# Mutations in a minibinder designed against McrB

A tryptophan, paired with a second one beside it in the sequence, formed the most distinctive feature of the binding site on McrB, a mitomycin resistance protein from Streptomyces lavendulae. Nothing was measured experimentally; all structures and effects on binding were computed.

Target sequence: MTSSDGSDLTTLVNVGRSVARYFERIGITEIAQLRDRDPVELYERMSAAFGQRLDPCLLDTVMSAVDQAEGLPARPWWHYTPERKRLLAGEGHDRAGGTAGEGTA

Starting binder, 91 residues: MTPEEALARLKEIQDKYEDKGLEAAKLAGENPQSGGMIALPKLMKKYADGRKKLLPPEVLKIIKQYAKEVAASGVDLDDDMAEIFKKILND

This is the structural model for those sequences.
């Protein structure tokens, strides 16, 4: 029986029915669709689709899912928490407005 | 046990506790957005931070059962999770 019940995403470690629904909301239903994706971008799209900032720990599971889709070994989602905190703290989401962050040659 | 076998057991535990973890979070007065695999470690952290008096006995039972199964699976716990698990299992 292949993934006739919904999404083969739920075969991934750290992805159960609840997490799979977040992926489905943004149009991701198959593992192959995760390859080369930016996990932070996916999380932001999920949050936008639900109209609220989602649990940051969901991003840990998204990072895990992308790694697994790219063939990296699975890890428990909590292994991603330190990197996730750095990504969310270090992403300059308020860099809009023309600052040339890379610019001064 | 290989890391792959440990992770396969973790996946089985995550699936087993999907609904139970959501129930536990609701009983604890949370509004869980994600399945039991996220809800339970967050409840365990709340317990480990000394807030166990805010958790109903049913929730305490569920988080202890979950912690025992995850520890027995052999998955690698980072330093922070290992401390949380110690507090849950030794209390």
């Amino acid at each position: 029986m292949t993934s006739s019940d919904g999404s083969d995403l739920t075969t991934l470690v750290n992805v159960g029915r609840s997490v799979a629904r977040y992926f489905e909301r943004i149009g991701i239903t198959e593992i192959a669709q995760l390859r080369d994706r930016d996990p932070v971008e996916l999380y932001e799209r999920m949050s936008a689709a639900f109209g609220q900032r989602l649990d940051p720990c969901l991003l840990d599971t998204v990072m895990s899912a992308v790694d697994q889709a790219e063939g990296l070994p699975a890890r428990p989602w909590w292994h991603y928490t330190p990197e996730r905190k750095r990504l969310l703290a270090g992403e300059g989401h308020d860099r809009a407005g023309g600052t040339a962050g890379e610019g001064t040659a | 046990m290989t890391p792959e076998e440990a992770l396969a057991r973790l996946k089985e535990i995550q699936d087993k506790y999907e609904d139970k973890g959501l129930e536990a979070a609701k009983l604890a007065g949370e509004n869980p957005q994600s399945g039991g695999m996220i809800a339970l470690p967050k409840l365990m952290k709340k317990y480990a931070d000394g807030r166990k008096k805010l958790l109903p006995p049913e929730v305490l039972k569920i988080i202890k059962q979950y912690a025992k199964e995850v520890a027995a699976s052999g998955v690698d716990l980072d330093d922070d999770m290992a401390e949380i698990f110690k507090k849950i299992l030794n209390d």

Target W77 met the binder's second helix, while target W78 lay against binder L10, V70, L77 and M81. The binder's first helix ran along target T10 to S18, and binder K42 formed a salt bridge with target D55. Each mutant was made from the best design so far, called the parent, and all mutated positions belong to the binder.

1. The first mutant combined L to V at position 10 with K to M at position 11. L10 had rested on target P76 and W78, and K11 had hydrogen-bonded to the target backbone at T10, L12 and V15. The predicted verdict was a severely impaired binder. V10 only grazed target W78, M11 lay against target V13, and the binder shifted. Methionine cannot donate lysine's hydrogen bonds, a likely cost, although the shorter valine may have contributed.

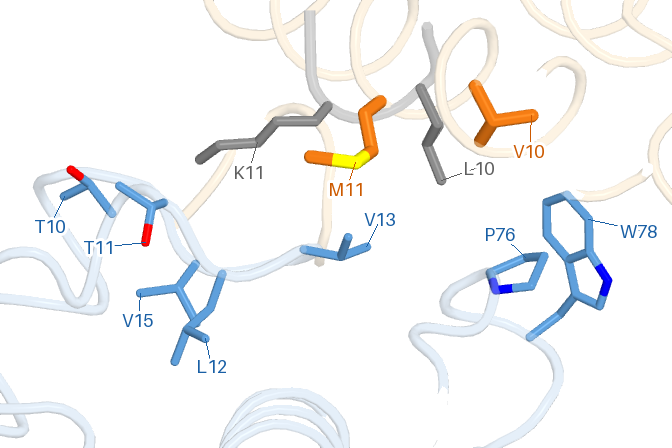
L to V at position 10 and K to M at position 11, with old side chains gray, new ones orange, and target residues including T10, L12, V15 and W78 blue. Only one of the repeated predictions is pictured each time, with dashes for its possible hydrogen bonds; the description keeps to bonds found in a majority of the models.

2. The mutation L to H at position 7 replaced a leucine lying against target A74, R75 and P76. Carrying it, the binder was predicted to bind slightly worse than the parent. Of these three, H7 retained only A74, adding a hydrogen bond to its backbone that apparently did not quite repay the lost packing.

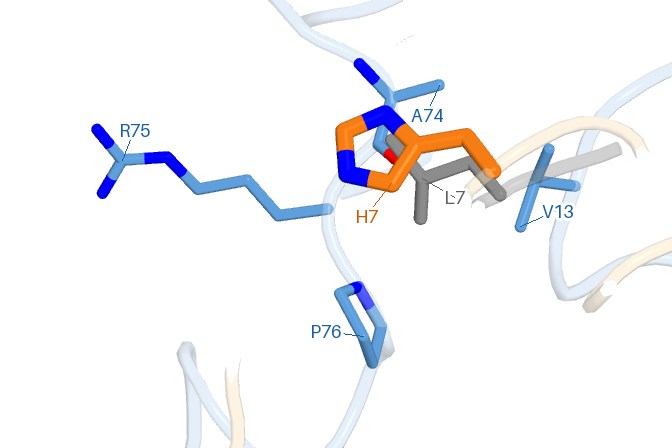
L to H at position 7, with target V13, A74, R75 and P76.

3. D to M at position 76 was paired with L to Y at position 77. D76 had hydrogen-bonded to target H79, and L77 had leaned on target W78. Predicted affinity stood below that of the parent. M76 merely brushed target P76, and Y77 found no stable partner, so either lost loop contact could explain the decline.

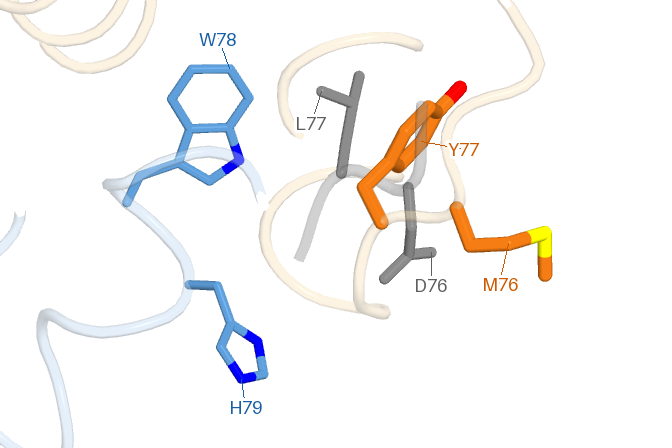
D to M at position 76 and L to Y at position 77, with target W78 and H79.

4. P to K at position 3 accompanied P to R at position 41. P3 had made no lasting contact, whereas P41 had touched target W77. Set against the parent, the mutant showed slightly superior predicted binding and replaced it. R41 kept target W77 and reached target C57, D60 and T81, while K3 remained unengaged. The salt bridge to D60 may have helped, offset by the like charge of target R84, but neither mutation was tested alone.

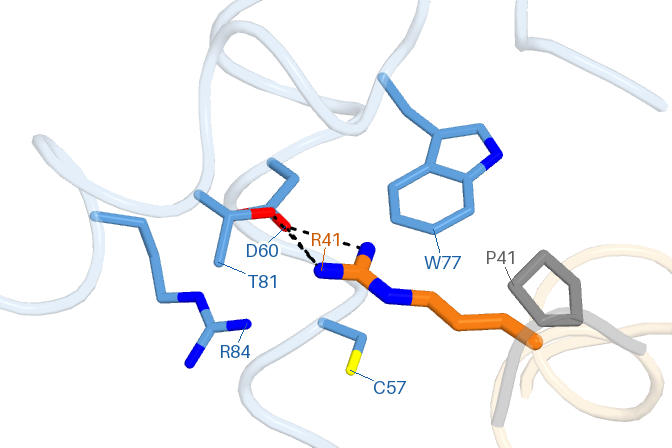
P to R at position 41, with target C57, D60, W77, T81 and R84.

5. K to Q at position 11 was combined with L to Y at position 77. K11 had bonded to the backbone of target T10, L12 and V15, and L77 had contacted target W78. The computed verdict was a greatly impaired binder. Q11 bonded to the target backbone at L12, N14 and V15, binder Q14 lost its bonds to target N14, and Y77 scarcely met target W78. The missing charge, rearranged bonds or poorer loop packing could each have been responsible.

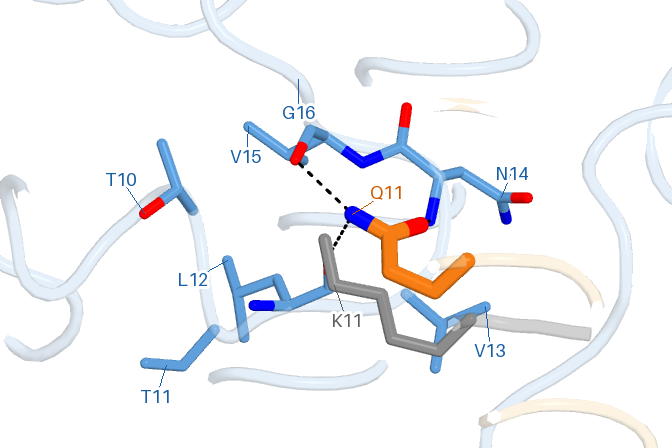
K to Q at position 11, with target T10 through G16.

6. D to E at position 76 lengthened a residue whose backbone had hydrogen-bonded to target W78. With this mutation, the binder was expected to bind like the parent, which was retained. E76 kept the bond, as seems reasonable for a contact made by the main chain.

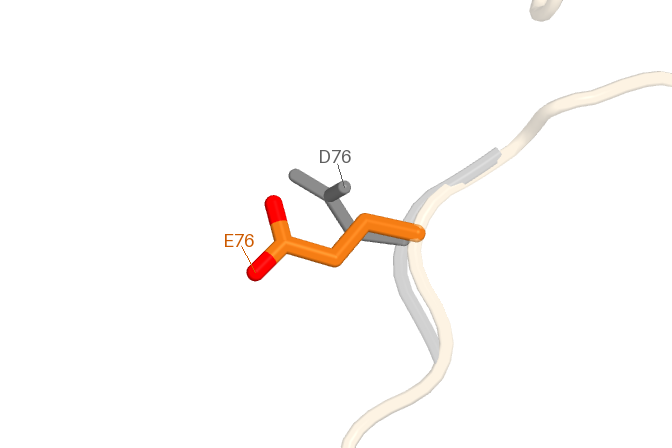
D to E at position 76, with no target residue near enough to be drawn.

7. Q to N at position 33 came with L to E at position 54. The backbone of Q33 had bonded to target Y22, while binder L54 had no regular target partner. Modelled affinity stood level with that of the parent, and neither mutation was kept. N33 preserved the bond and E54 stayed unengaged, which probably explains the tolerance.

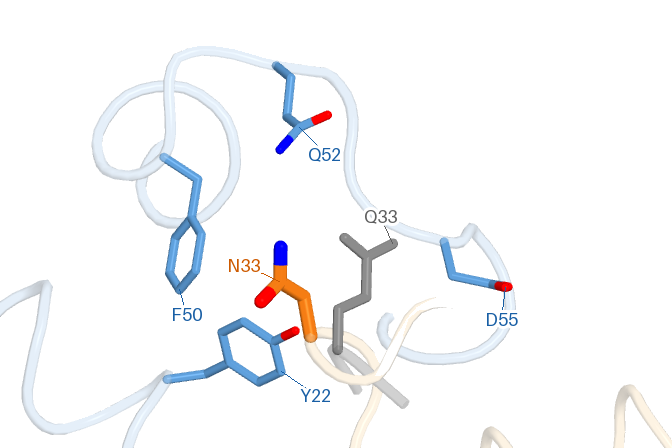
Q to N at position 33, with target Y22, F50, Q52 and D55.

8. S to A at position 34 altered a loop residue in faint contact with target S18, V19, Y22 and D55. Predicted binding was indistinguishable from that of the parent, which stayed in place. A34 brushed the same residues and target L58, suggesting that the serine hydroxyl had contributed little.

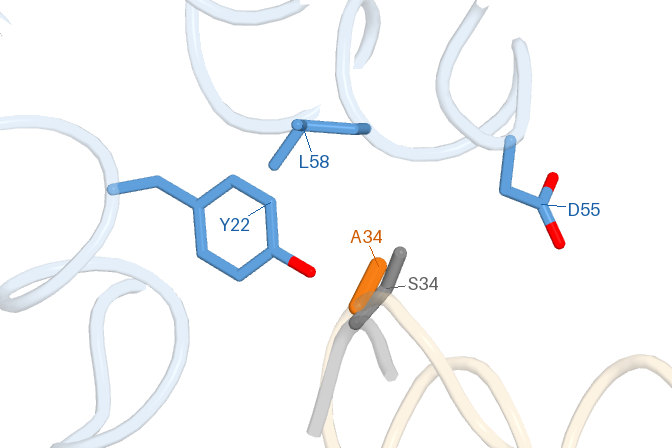
S to A at position 34, with target Y22, D55 and L58.

9. S to E at position 34 was joined by R to S at position 41. S34 had skimmed the surface around target D55, and R41 had engaged target C57, D60, W77 and T81. The predicted verdict was an equivalent binder, and the parent remained. E34 lay against the like-charged target D55, while S41 touched only target W77. Relief of repulsion from target R84 may have balanced the lost salt bridge.

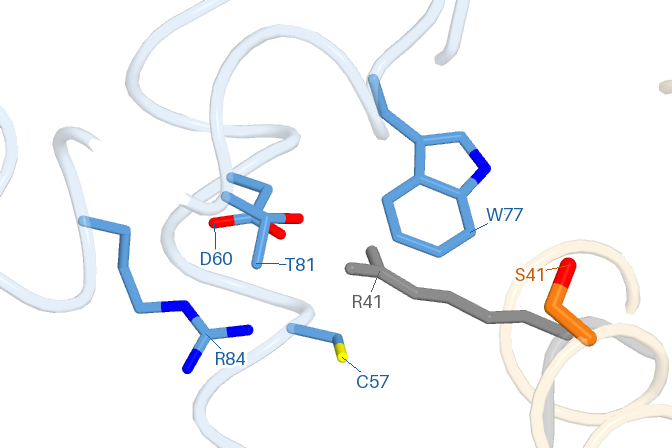
R to S at position 41, with target C57, D60, W77, T81 and R84.

10. S to A at position 34 was combined with I to T at position 62. S34 had touched the target only lightly, and I62, in the third helix, had no persistent contact with it. Carrying both, the binder was predicted to bind better and became the parent. A34 settled against target D55 and L58, and binder R41 lost target C57 and D60. Since alanine alone had been neutral, the gain pointed to T62, at least alongside A34, but T62 made no steady contact that would explain it.

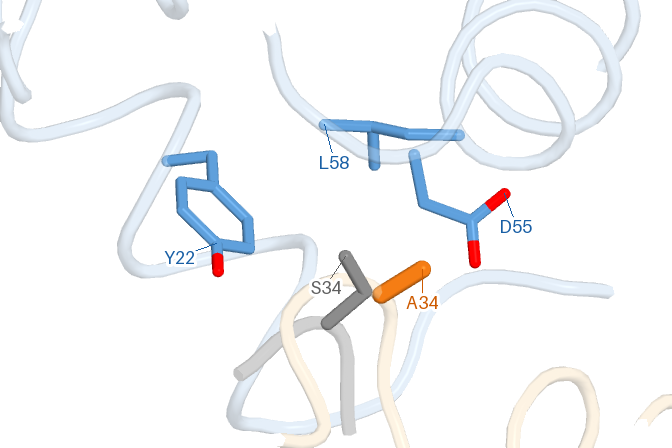
S to A at position 34, with target Y22, D55 and L58.

11. D to E at position 76 was tried on this new parent, where the D76 backbone still bonded to target W78. Computed affinity stood level with that of the parent, and the mutation was not retained. The bond persisted, again suggesting indifference to the length of the acidic side chain.

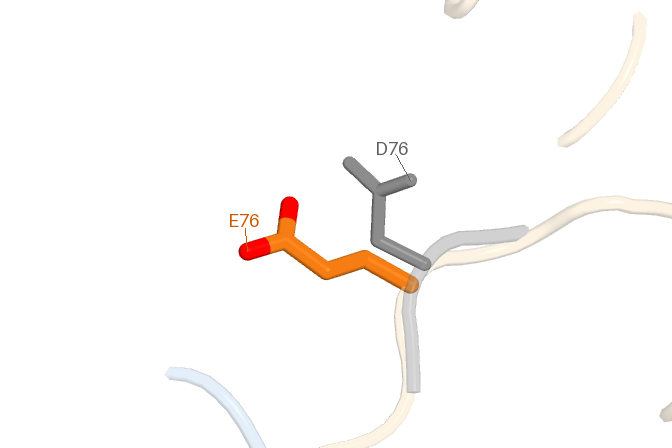
D to E at position 76, with no target residue within drawing distance.

12. A to H at position 34 replaced the methyl group resting on target D55 and L58. Compared with the parent, the mutant had inferior predicted binding. H34 added contacts with target Y22 and L54 and a bond to the target D55 backbone, but binder I38 lost target W77. Accommodating the ring may have disturbed more valuable packing nearby.

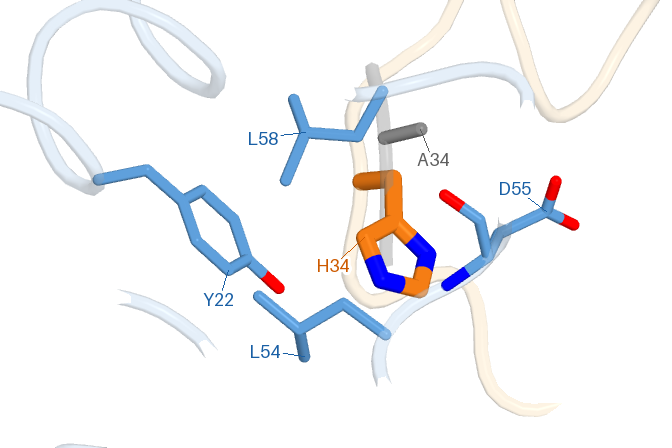
A to H at position 34, with target Y22, L54, D55 and L58.

13. R to S at position 41 shortened a residue that by now contacted only target W77. The modelled verdict was an equivalent binder, leaving the parent unchanged. S41 still met the tryptophan, so arginine's charged tip had probably offered little net benefit.

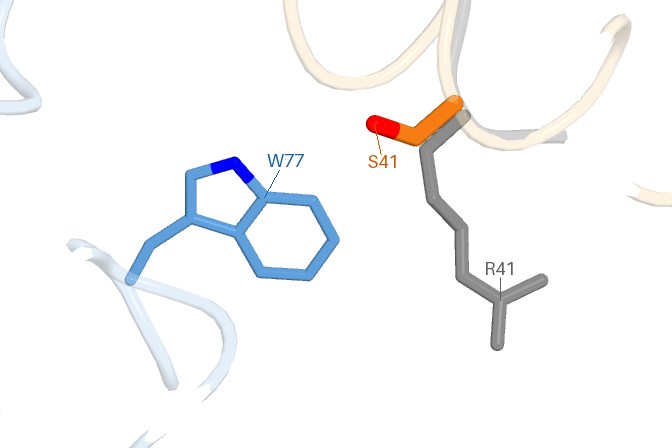
R to S at position 41, with target W77.

14. R to K at position 41 exchanged the arginine on target W77 for another basic residue. With lysine, the binder was predicted to bind better than the parent and succeeded it. K41 kept target W77, and binder M37 gained target T61. A slimmer tip may have let the helix seat more closely, although the contacts changed too little to establish this.

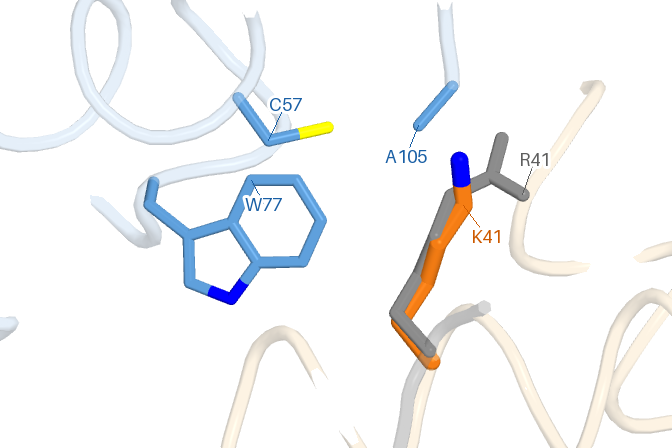
R to K at position 41, with target C57, W77 and A105.

15. Q to D at position 33 was paired with I to T at position 38. Q33 had hydrogen-bonded to target Y22, Q52 and D55, and I38 had rested on target C57 and W77. Predicted affinity stood far below that of the parent. D33 kept only its backbone bond to target Y22, and both T38 and binder M37 lost target W77. Reduced hydrophobic cover of the tryptophan and an acid near target D55 were both plausible causes.

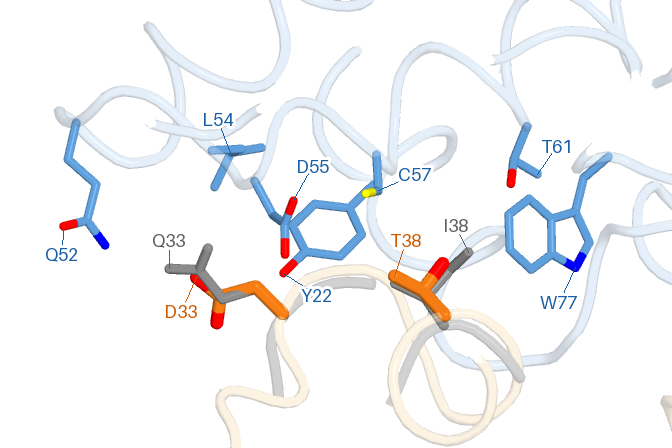
Q to D at position 33 and I to T at position 38, with target residues including Y22, Q52, D55, C57 and W77.

16. Q to I at position 33 accompanied K to I at position 41. Q33 had bonded to target Y22, Q52 and D55, and K41 had lain against target W77. Set against the parent, the mutant was computed to bind less well. I33 kept the backbone bond to target Y22 and touched target L54, while I41 met both tryptophans. The added packing apparently did not compensate for losing glutamine's hydrogen bonds, the lysine, or both.

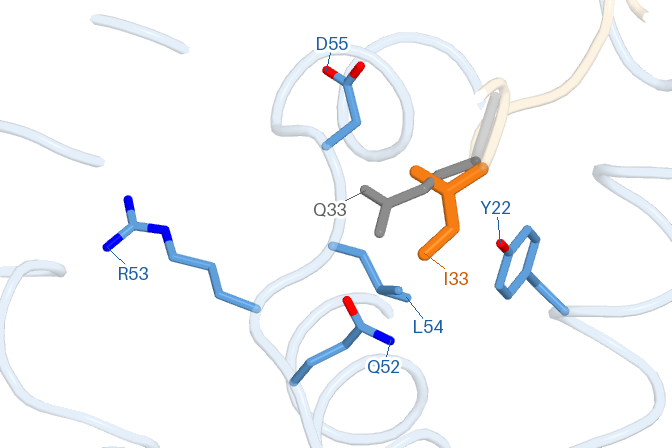
Q to I at position 33, with target Y22 and Q52 through D55.

The best design was mutant 14, predicted to bind far better than the starting binder, with a confidently modelled interface. It carried P to K at position 3, S to A at position 34, P to K at position 41 (by way of arginine) and I to T at position 62.

Final sequence: MTKEEALARLKEIQDKYEDKGLEAAKLAGENPQAGGMIALKKLMKKYADGRKKLLPPEVLKTIKQYAKEVAASGVDLDDDMAEIFKKILND

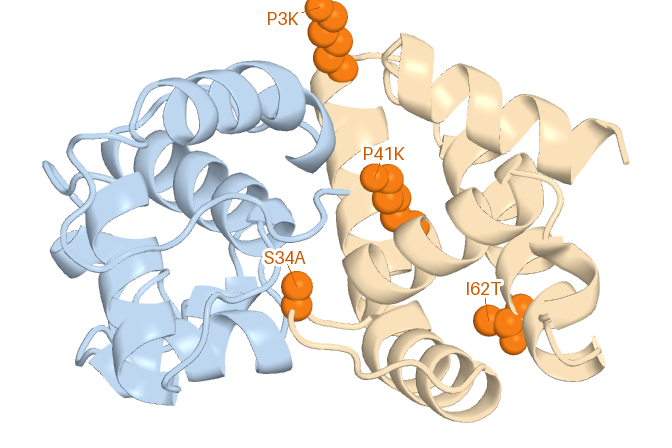
The final complex, with the target pale blue, the binder pale orange and side chains that differ from the start as orange spheres.

The predictions favored a binder that covered both target tryptophans with largely nonpolar side chains: binder M37 and I38 on target W77, and binder L10, V75, L77 and M81 on target W78. Around this core, they favored binder L7 against target A74 to P76 and hydrogen-bonding side chains at K11 and Q33. Binder Q14, E18 and K42 supplied further polar contacts but were never varied. Lysine was preferred to arginine at position 41, alanine at 34 did best together with threonine at 62, and either acidic residue served at 76.

The predictions disfavored histidine at position 34 and, slightly, at 7. The largest predicted losses came from double mutants that replaced K11 or I38, and both mutants with tyrosine at 77 also declined, although paired mutations left individual blame uncertain. Overall, they favored preserving the tryptophan packing and the bonds to the target backbone over simply adding contacts.